Sequence variation in a minibinder directed at a helix-turn-helix type 11 domain

A tyrosine projecting from one of the target's helices marked the site examined here. A leucine, two arginines and two alanines lay along the same helical stretch, and nearby a strand ended in a glutamate before turning through a proline and a glycine. The target was a helix-turn-helix type 11 domain-containing protein from Pseudomonadota, possibly represented by a single domain. Nothing was measured in the laboratory: all structures and binding effects were computed predictions.

The target sequence was: MSRFERLLDLLQVLRRCRQPVSGRRLTEETGVSLRTLYRDIASLQAQGAPIEGEPGLGYVLKPGFMVPI

The starting minibinder, of 90 residues, was: SEEDRLIEQAKGMSAADFIKMLSRFFRKNLSPRRARRRERKHRKYTLSLLRKGELTNEKKEEIIYMADGYAQVHPKGQEGAAEEAEDNNN

Co-folded model of the target and the binder:
């Protein structure tokens, strides 16, 4: 799976979930290691994806984002 | 890597020492404001795990991954251009 396809898959998982998703749950859904997952989240955030993540809460893609910057 | 080094150091570490290690990492890699915010959040989470008896080496490893990922998004090294870096949204 290419890096691009992996990042899109992660976004789609986050978009389906209306509640914060744990890193472990995200690894189960995307098939990547925890290390890869956290780097991918960082990459998406650096590209402007409005992903909020807090220790213990997991990660959520904010509803209503219009265009990633 | 710094990440791998931190993971090895964290093995068997007390919660207090782990919190101190994370604080040094945040202060090294983030602006002072962001470092203080991350220190507080990670301290709260680490202590909550300790109270539950769940502060394992695996949980410490996961916390380090989160800390490293956050630092990559908010690098300190552009302090002279901090306003531009904060506005990038990338």
């Amino acid at each position: 799976m290419s890096r691009f396809e992996r990042l899109l898959d992660l976004l789609q998982v986050l978009r389906r979930c209306r509640q914060p998703v744990s890193g472990r749950r995200l690894t189960e859904e995307t098939g990547v290691s925890l290390r890869t997952l956290y780097r991918d989240i960082a990459s998406l955030q650096a590209q402007g994806a409005p992903i909020e993540g807090e220790p213990g809460l997991g990660y959520v893609l904010k509803p209503g984002f219009m265009v990633p910057i | 890597s710094e990440e791998d080094r931190l993971i090895e150091q964290a093995k068997g570490m007390s919660a207090a020492d782990f919190i101190k290690m994370l604080s040094r990492f945040f202060r090294k890699n983030l602006s002072p404001r962001r470092a203080r915010r991350r220190e507080r959040k990670h301290r709260k989470y680490t202590l909550s795990l300790l109270r539950k008896g769940e502060l394992t080496n695996e949980k410490k490893e996961e916390i380090i991954y989160m800390a490293d990922g956050y630092a990559q998004v908010h690098p300190k090294g552009q302090e002279g251009a901090a306003e531009e870096a904060e506005d990038n949204n990338n």

In the starting model, the binder's fourth helix lay against the target's helical face. Binder E62, Y65 and M66 surrounded target Y38, with E62 hydrogen bonded to it, while binder V73 rested on target A42 and Q45. Binder E3, D4 and D68 formed salt bridges with one or both of target R35 and R39. From the binder's third helix, K41, H42 and Y45 met the turn formed by target E54, P55 and G56. Each mutant was compared with the parent sequence, meaning the best design up to that point, and all mutations were in the binder.

For the G69K mutant, predicted affinity declined sharply. Binder G69, in the fourth helix, had only grazed target Y38 and A42, and with lysine there the binder could not be placed reliably. Glycine has no side chain and lets helices approach closely, so the lysine probably lacked room.

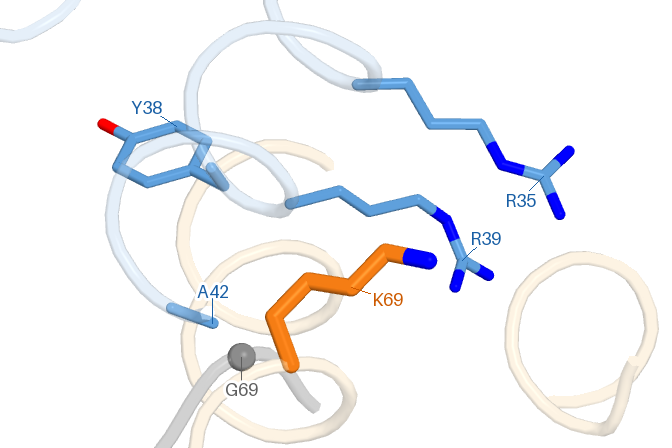
G69K is shown with the mutant laid onto the earlier pose, the old side chain in gray, the new one in orange and target R35, Y38, R39 and A42 in blue. The close-ups each come from a single predicted structure, whose polar contacts are dashed; some don't hold up in repeat predictions, and the text doesn't count them.

Once K41T and E58F were made, the binder was expected to grip the target far more loosely than the parent sequence did. Binder K41 had lain against target E54 and P55 and formed a salt bridge with E54, whereas binder E58 had no lasting contact. No dependable complex emerged. A short, neutral threonine could not have kept the salt bridge, although the phenylalanine may also have contributed.

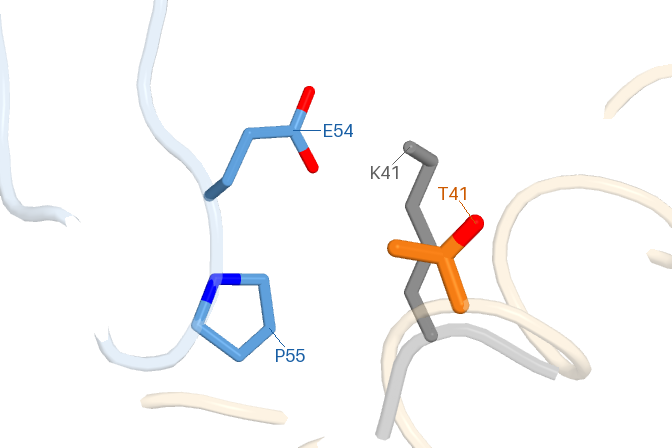
K41T is shown beside target E54 and P55, with the mutant superimposed on the earlier pose.

K59D with E62Y, compared with the parent sequence, was predicted to reduce affinity greatly. Binder K59 had made no stable contact, but E62 had touched target L34 and Y38 and hydrogen bonded to the latter. The mutant's binding mode was uncertain. Replacing that carboxylate with a bulky ring was a plausible cause, though the two mutations were not separated.

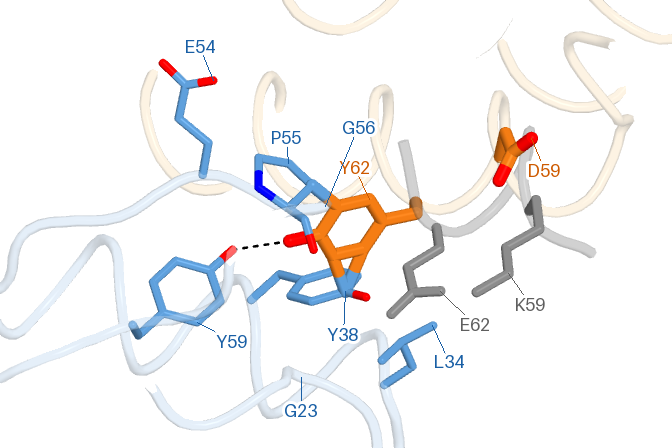
E62Y and K59D are shown among target residues including L34, Y38, E54 and P55.

When binding was modelled for K44R with Y45M, the result was a large gain over the parent sequence. In the third helix, Y45 had rested on target P55 and G56, whereas M45 lay against target E54. Neither residue at binder position 44 made a persistent contact. The binder shifted, bringing its K59, E62 and I63 onto target P55. It gave up the H42 contact with that proline, along with the salt bridges from E3 to target R39 and from K41 to target E54. The slimmer, more flexible methionine may have let the fourth helix close on the proline, but a role for the arginine could not be excluded. Both mutations were carried forward.

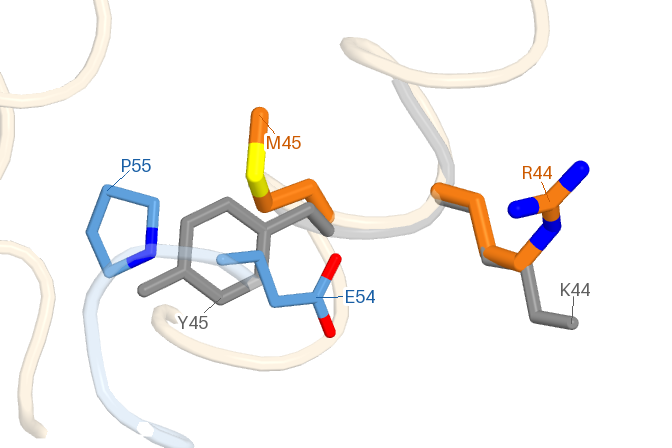
Y45M and K44R are shown with target E54 and P55, the old binder laid onto the new pose.

For the mutant carrying D4E and H74E, computed affinity fell steeply. Binder D4, in the first helix, had formed a salt bridge with target R35, and H74, in a loop, had brushed target A46. Neither glutamate engaged the target consistently, although binder Q72 gained a contact with target R39. Keeping the negative charge at position 4 thus did not preserve its pairing, but these changes did not clearly account for so large a loss.

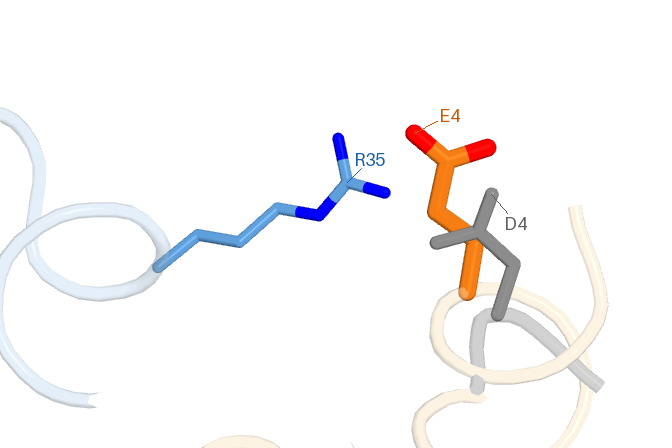
D4E is shown with target R35.

With R51K and Y65A in place, the binder was predicted to hold the target much less tightly than the parent sequence did. Binder R51, in the third helix, had no regular partner on the target, while Y65 had spread across target L34, R35 and Y38. The mutant could not be positioned with confidence, and removal of the large ring seemed the likelier reason.

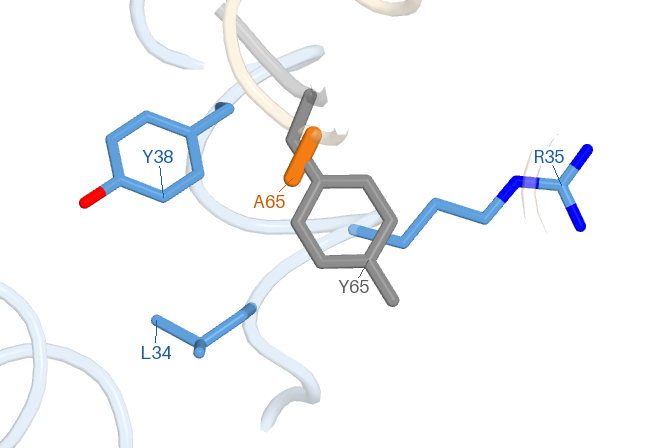
Y65A is shown with target L34, R35 and Y38.

Y65A alone was predicted to reduce affinity greatly relative to the parent sequence. The alanine still touched target Y38 but no longer reached L34 or R35. This mutant isolated the position and suggested that it needed enough bulk to cover the leucine and the aliphatic stem of the arginine.

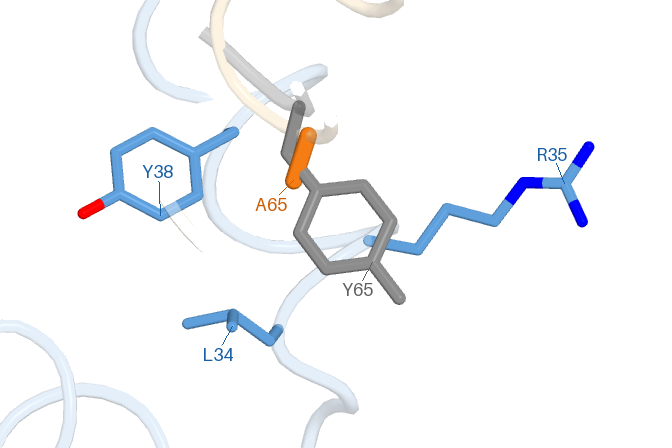
The single mutation Y65A is shown against target L34, R35 and Y38.

For E62D with N90I, the modelled result was a loss of binding relative to the parent sequence. Binder D62 kept the contacts that E62 had made with target Y38 and P55, but lost both the hydrogen bond to Y38 and the contact with L34. Aspartate is one methylene shorter than glutamate, so reach appeared to matter even with the charge unchanged. At the binder's C terminus, I90 also lost the contact of N90 with target Q45, which may have added to the effect.

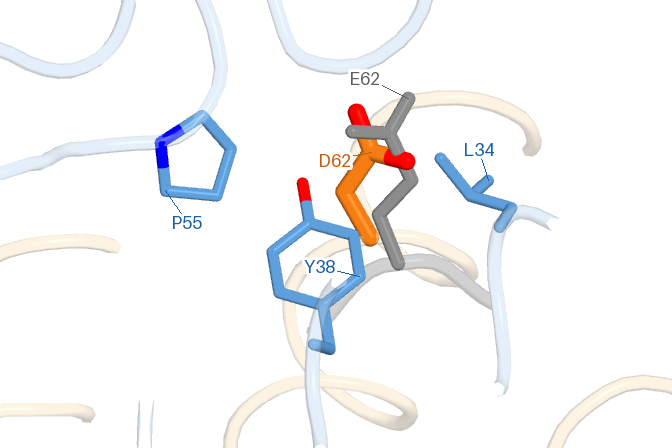
E62D is shown with target L34, Y38 and P55.

For the E62R mutant, predicted affinity dropped markedly. The glutamate had spanned target L34, Y38 and P55, and with arginine in its place no trustworthy arrangement was obtained. Arginine is longer, oppositely charged and unable to accept a hydrogen bond from a tyrosine hydroxyl, any of which could have unsettled this part of the interface.

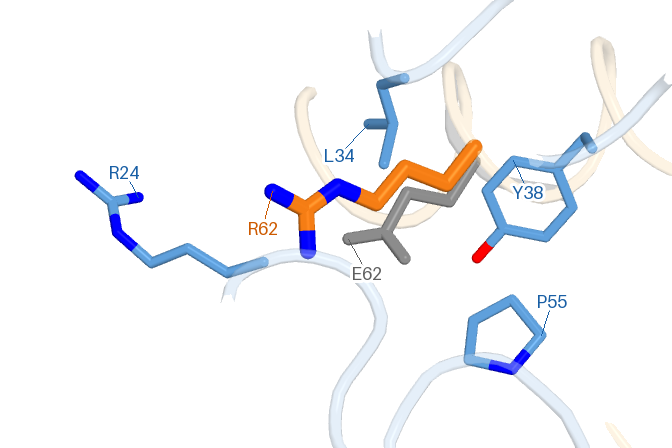
E62R is shown near target R24, L34, Y38 and P55, with the mutant laid onto the earlier pose.

Once Y65A and A81E were introduced, the expected grip was far looser than that of the parent sequence. Binder position 81, in the fifth helix, had no sustained contact before or after. A65 touched target L34 and Y38 but lost R35, and binder E62 lost both its packing and its hydrogen bond with target Y38. A large residue at position 65 may therefore help to seat E62, although Y65A alone had not shown this disruption.

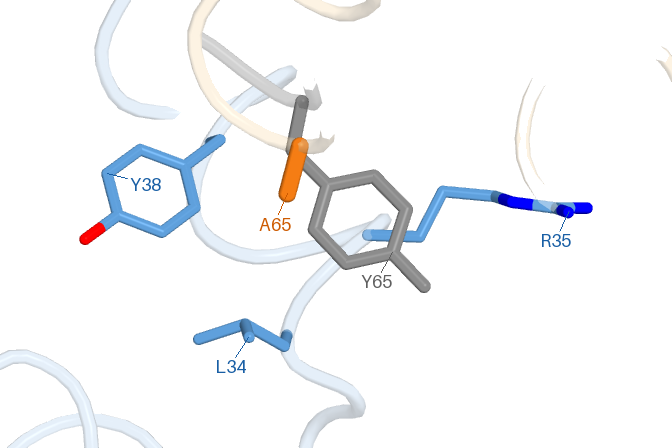
Y65A is shown alongside target L34, R35 and Y38.

E3A, compared with the parent sequence, was predicted to enhance affinity. Binder E3, in the first helix, had lain against target R35 in a salt bridge, whereas the alanine scarcely reached it. Target R35 also lost its pairing with binder D4 and paired instead with binder D68, while binder E62 lost its contact with target L34. One interpretation was that the arginine was better accommodated by the fourth helix, which already carried much of the interface. E3A was added to the parent sequence.

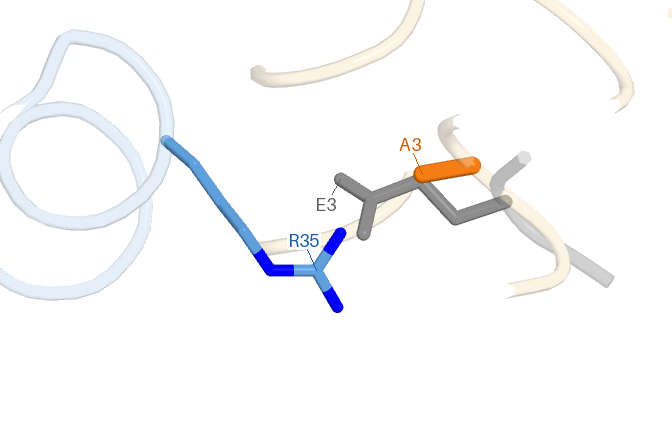
E3A is shown with target R35.

Modelling of Y65L with N89H indicated binding on a par with the parent sequence. Leucine covered target L34, R35 and Y38, as the tyrosine had done. Position 89, in the binder's tail, had no stable contact in either form, and binder D4 regained its salt bridge with target R35. Hydrophobic bulk thus seemed sufficient at position 65, without a ring or a hydroxyl. Neither mutation was retained.

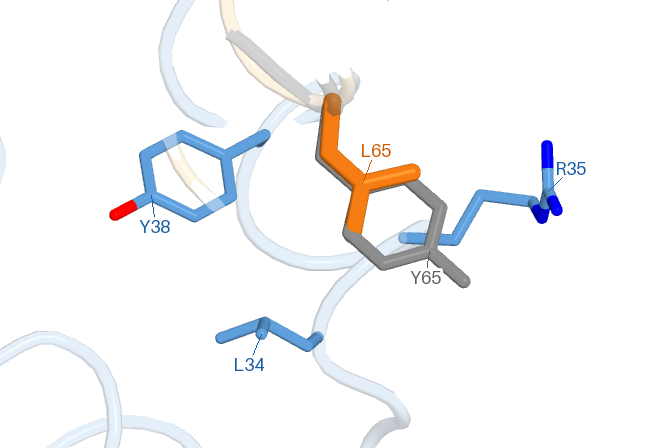
Y65L is shown with target L34, R35 and Y38.

For the mutant combining E84L and D87H, computed affinity held steady. These positions, in the binder's fifth helix and the loop after it, made no lasting contact with the target before or after mutation, which was consistent with the outcome. The salt bridge from binder D4 to target R35 reappeared, again without evident benefit, and the parent sequence was kept.

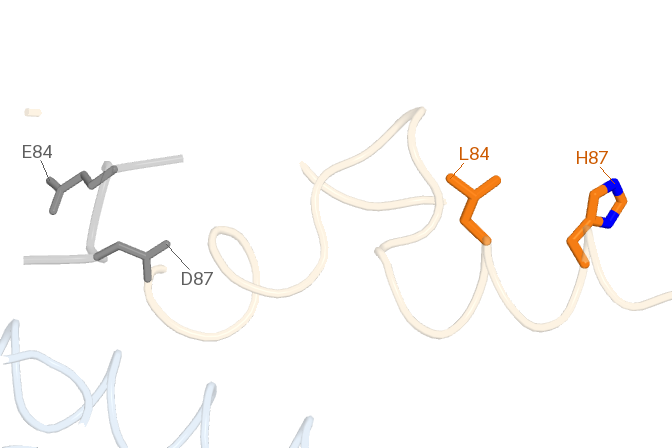
E84L and D87H are shown with the old binder laid onto the new pose and no target residue near enough to draw.

After S1E and K59S were made, the binder was expected to grip more loosely than the parent sequence did. The binder's N-terminal S1 had hydrogen bonded to target R35, and K59 had lain across target P55 and G56. Neither replacement kept these contacts. Serine probably lacked the length that let lysine cover the turn, though either mutation could have caused the decline.

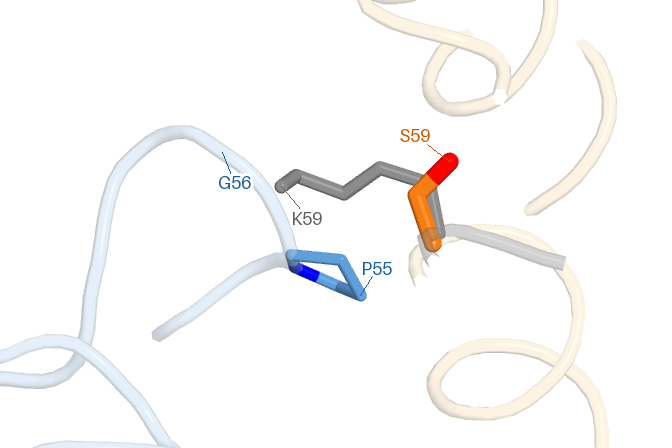
K59S is shown with target P55 and G56.

M45T together with Y65E was predicted to lower affinity far below that of the parent sequence. Binder M45 had been in contact with target E54 and P55, while T45 offered only a hydrogen bond to E54. Binder E65 stayed against target R35 and Y38 and formed a salt bridge with R35, but lost L34. That arginine also exchanged binder D68 for D4 as a partner. At both mutated positions a polar interaction was gained at the expense of nonpolar packing, apparently a poor trade overall.

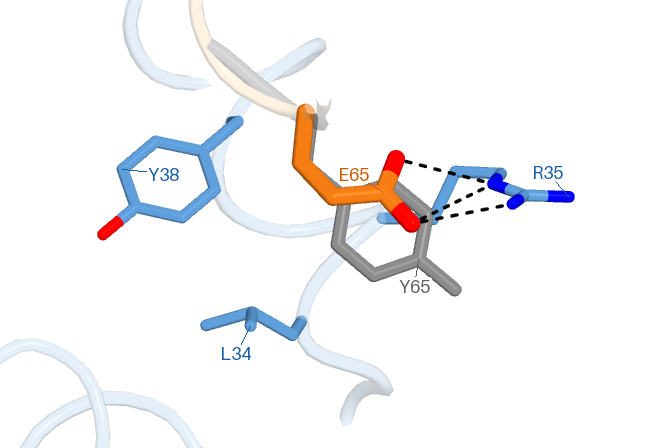
Y65E is shown with target L34, R35 and Y38.

When M45Y and Q72E were examined, the result was a large loss in predicted binding. Like the methionine, Y45 touched target E54 and P55, and it added a hydrogen bond to the P55 backbone. In the fourth helix, E72 kept the glutamine's contact with target R39 and added a salt bridge. However, the binder shifted, its K59 and I63 left target P55, and its E62 lost the hydrogen bond to target Y38. This partly undid the contacts gained with K44R and Y45M, supporting the inference that tyrosine at position 45 held the fourth helix away from the proline, although Q72E was not tested separately.

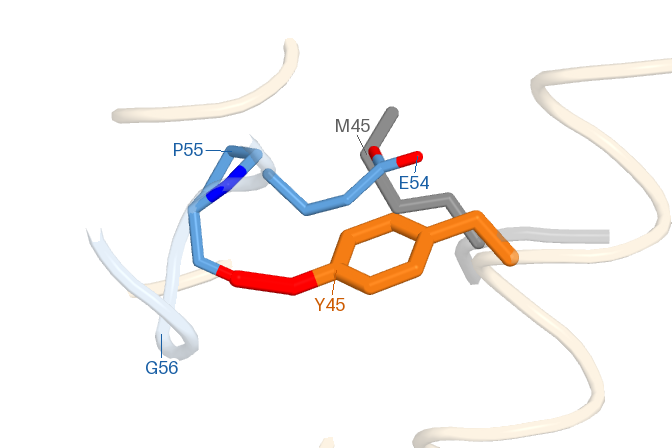
M45Y is shown with target E54, P55 and G56.

For the K52R and I63L mutant, predicted affinity improved. Binder K52, in the third helix, had lacked a consistent contact, whereas R52 lightly skimmed target P55, G56 and L57. Binder L63 sat against target P55 as the isoleucine had, and binder E62 recovered its contact with target L34. The differently branched leucine may have fitted the proline better, or the arginine may have helped to enclose the turn. Both mutations entered the parent sequence.

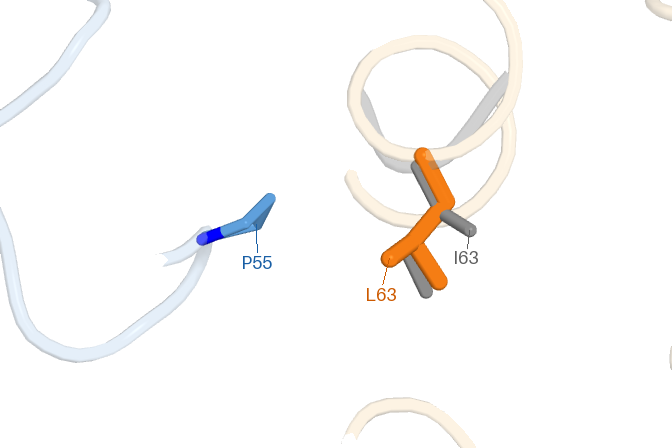
I63L is shown with target P55.

Once R44A and L63Q were made, the modelled grip became far weaker than that of the parent sequence. Binder R44 had by this stage formed a salt bridge with target E54, and L63 had supplied a nonpolar surface for target P55. No reliable bound structure was found for the mutant. Alanine removed the charge and glutamine made the surface polar, so two holds on the turn were probably weakened together.

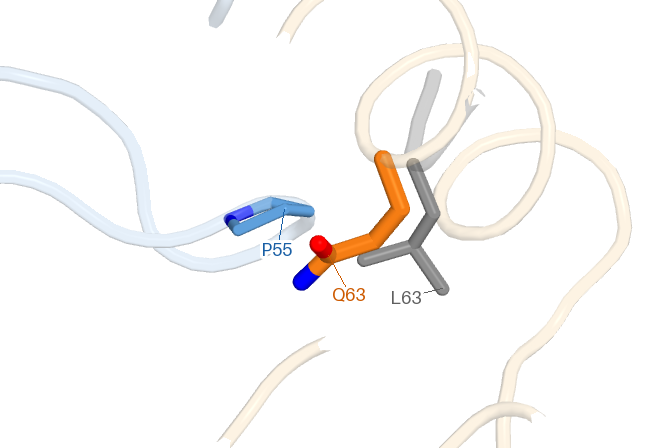
L63Q is shown with target P55.

L49F with Q72R, compared with the parent sequence, was predicted to reduce affinity. In the third helix, F49 settled against target P55 and G56, which L49 had only grazed. Binder Q72 had been in marginal contact with target R35 and R39, and R72 now placed a positive charge close to R39. Binder K59 lost its contact with target P55, as did binder E61 with target L34. Charge repulsion, crowding at the turn, or both could have explained the loss, and the mutations were not kept.

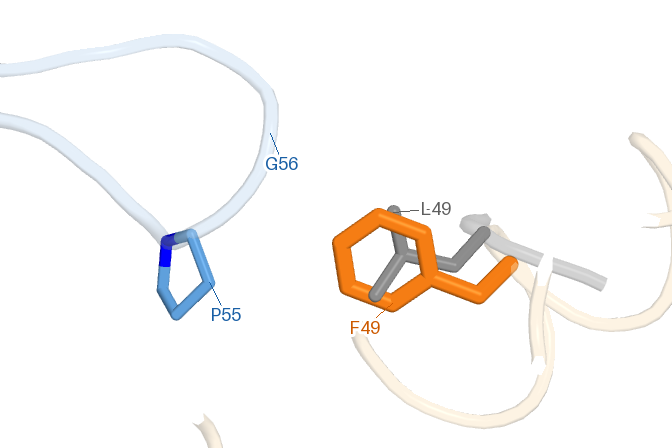
L49F is shown with target P55 and G56.

The best design overall carried E3A, K44R, Y45M, K52R and I63L, and was predicted to bind far better than the starting minibinder, with a confidently modelled interface. Its sequence was: SEADRLIEQAKGMSAADFIKMLSRFFRKNLSPRRARRRERKHRRMTLSLLRRGELTNEKKEELIYMADGYAQVHPKGQEGAAEEAEDNNN

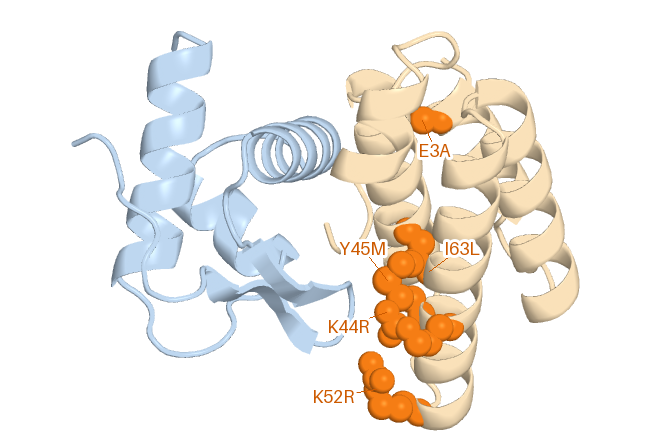
The whole final complex is shown with the target in pale blue, the binder in pale orange and the side chains that differ from the start as orange spheres.

Taken together, the predictions favored a binder whose fourth helix covered both target Y38 and target P55. Glutamate at binder position 62 linked the two and hydrogen bonded to the tyrosine, and mutants with aspartate, tyrosine or arginine there all fared worse. Binder position 65 called for a large hydrophobic side chain, tyrosine or leucine, across target L34, R35 and Y38, rather than alanine or glutamate. Binder E61, M66 and V73 completed this face but were never varied, and glycine was strongly preferred to lysine at position 69.

At the target's turn, the favored combination was leucine at binder position 63 and lysine at 59 against target P55, with methionine at 45 and arginine at 44 against target E54. Mutants with tyrosine or threonine at 45, serine at 59 or glutamine at 63 were disfavored, as was the one combining phenylalanine at 49 with a positive charge near target R39, although all of these preferences rested on paired mutations. Salt bridges from the binder's first helix appeared dispensable, and alanine was preferred to glutamate at position 3. Above all, the predictions favored keeping the packing around target L34, Y38 and P55, and avoiding new polar contacts that came at its expense.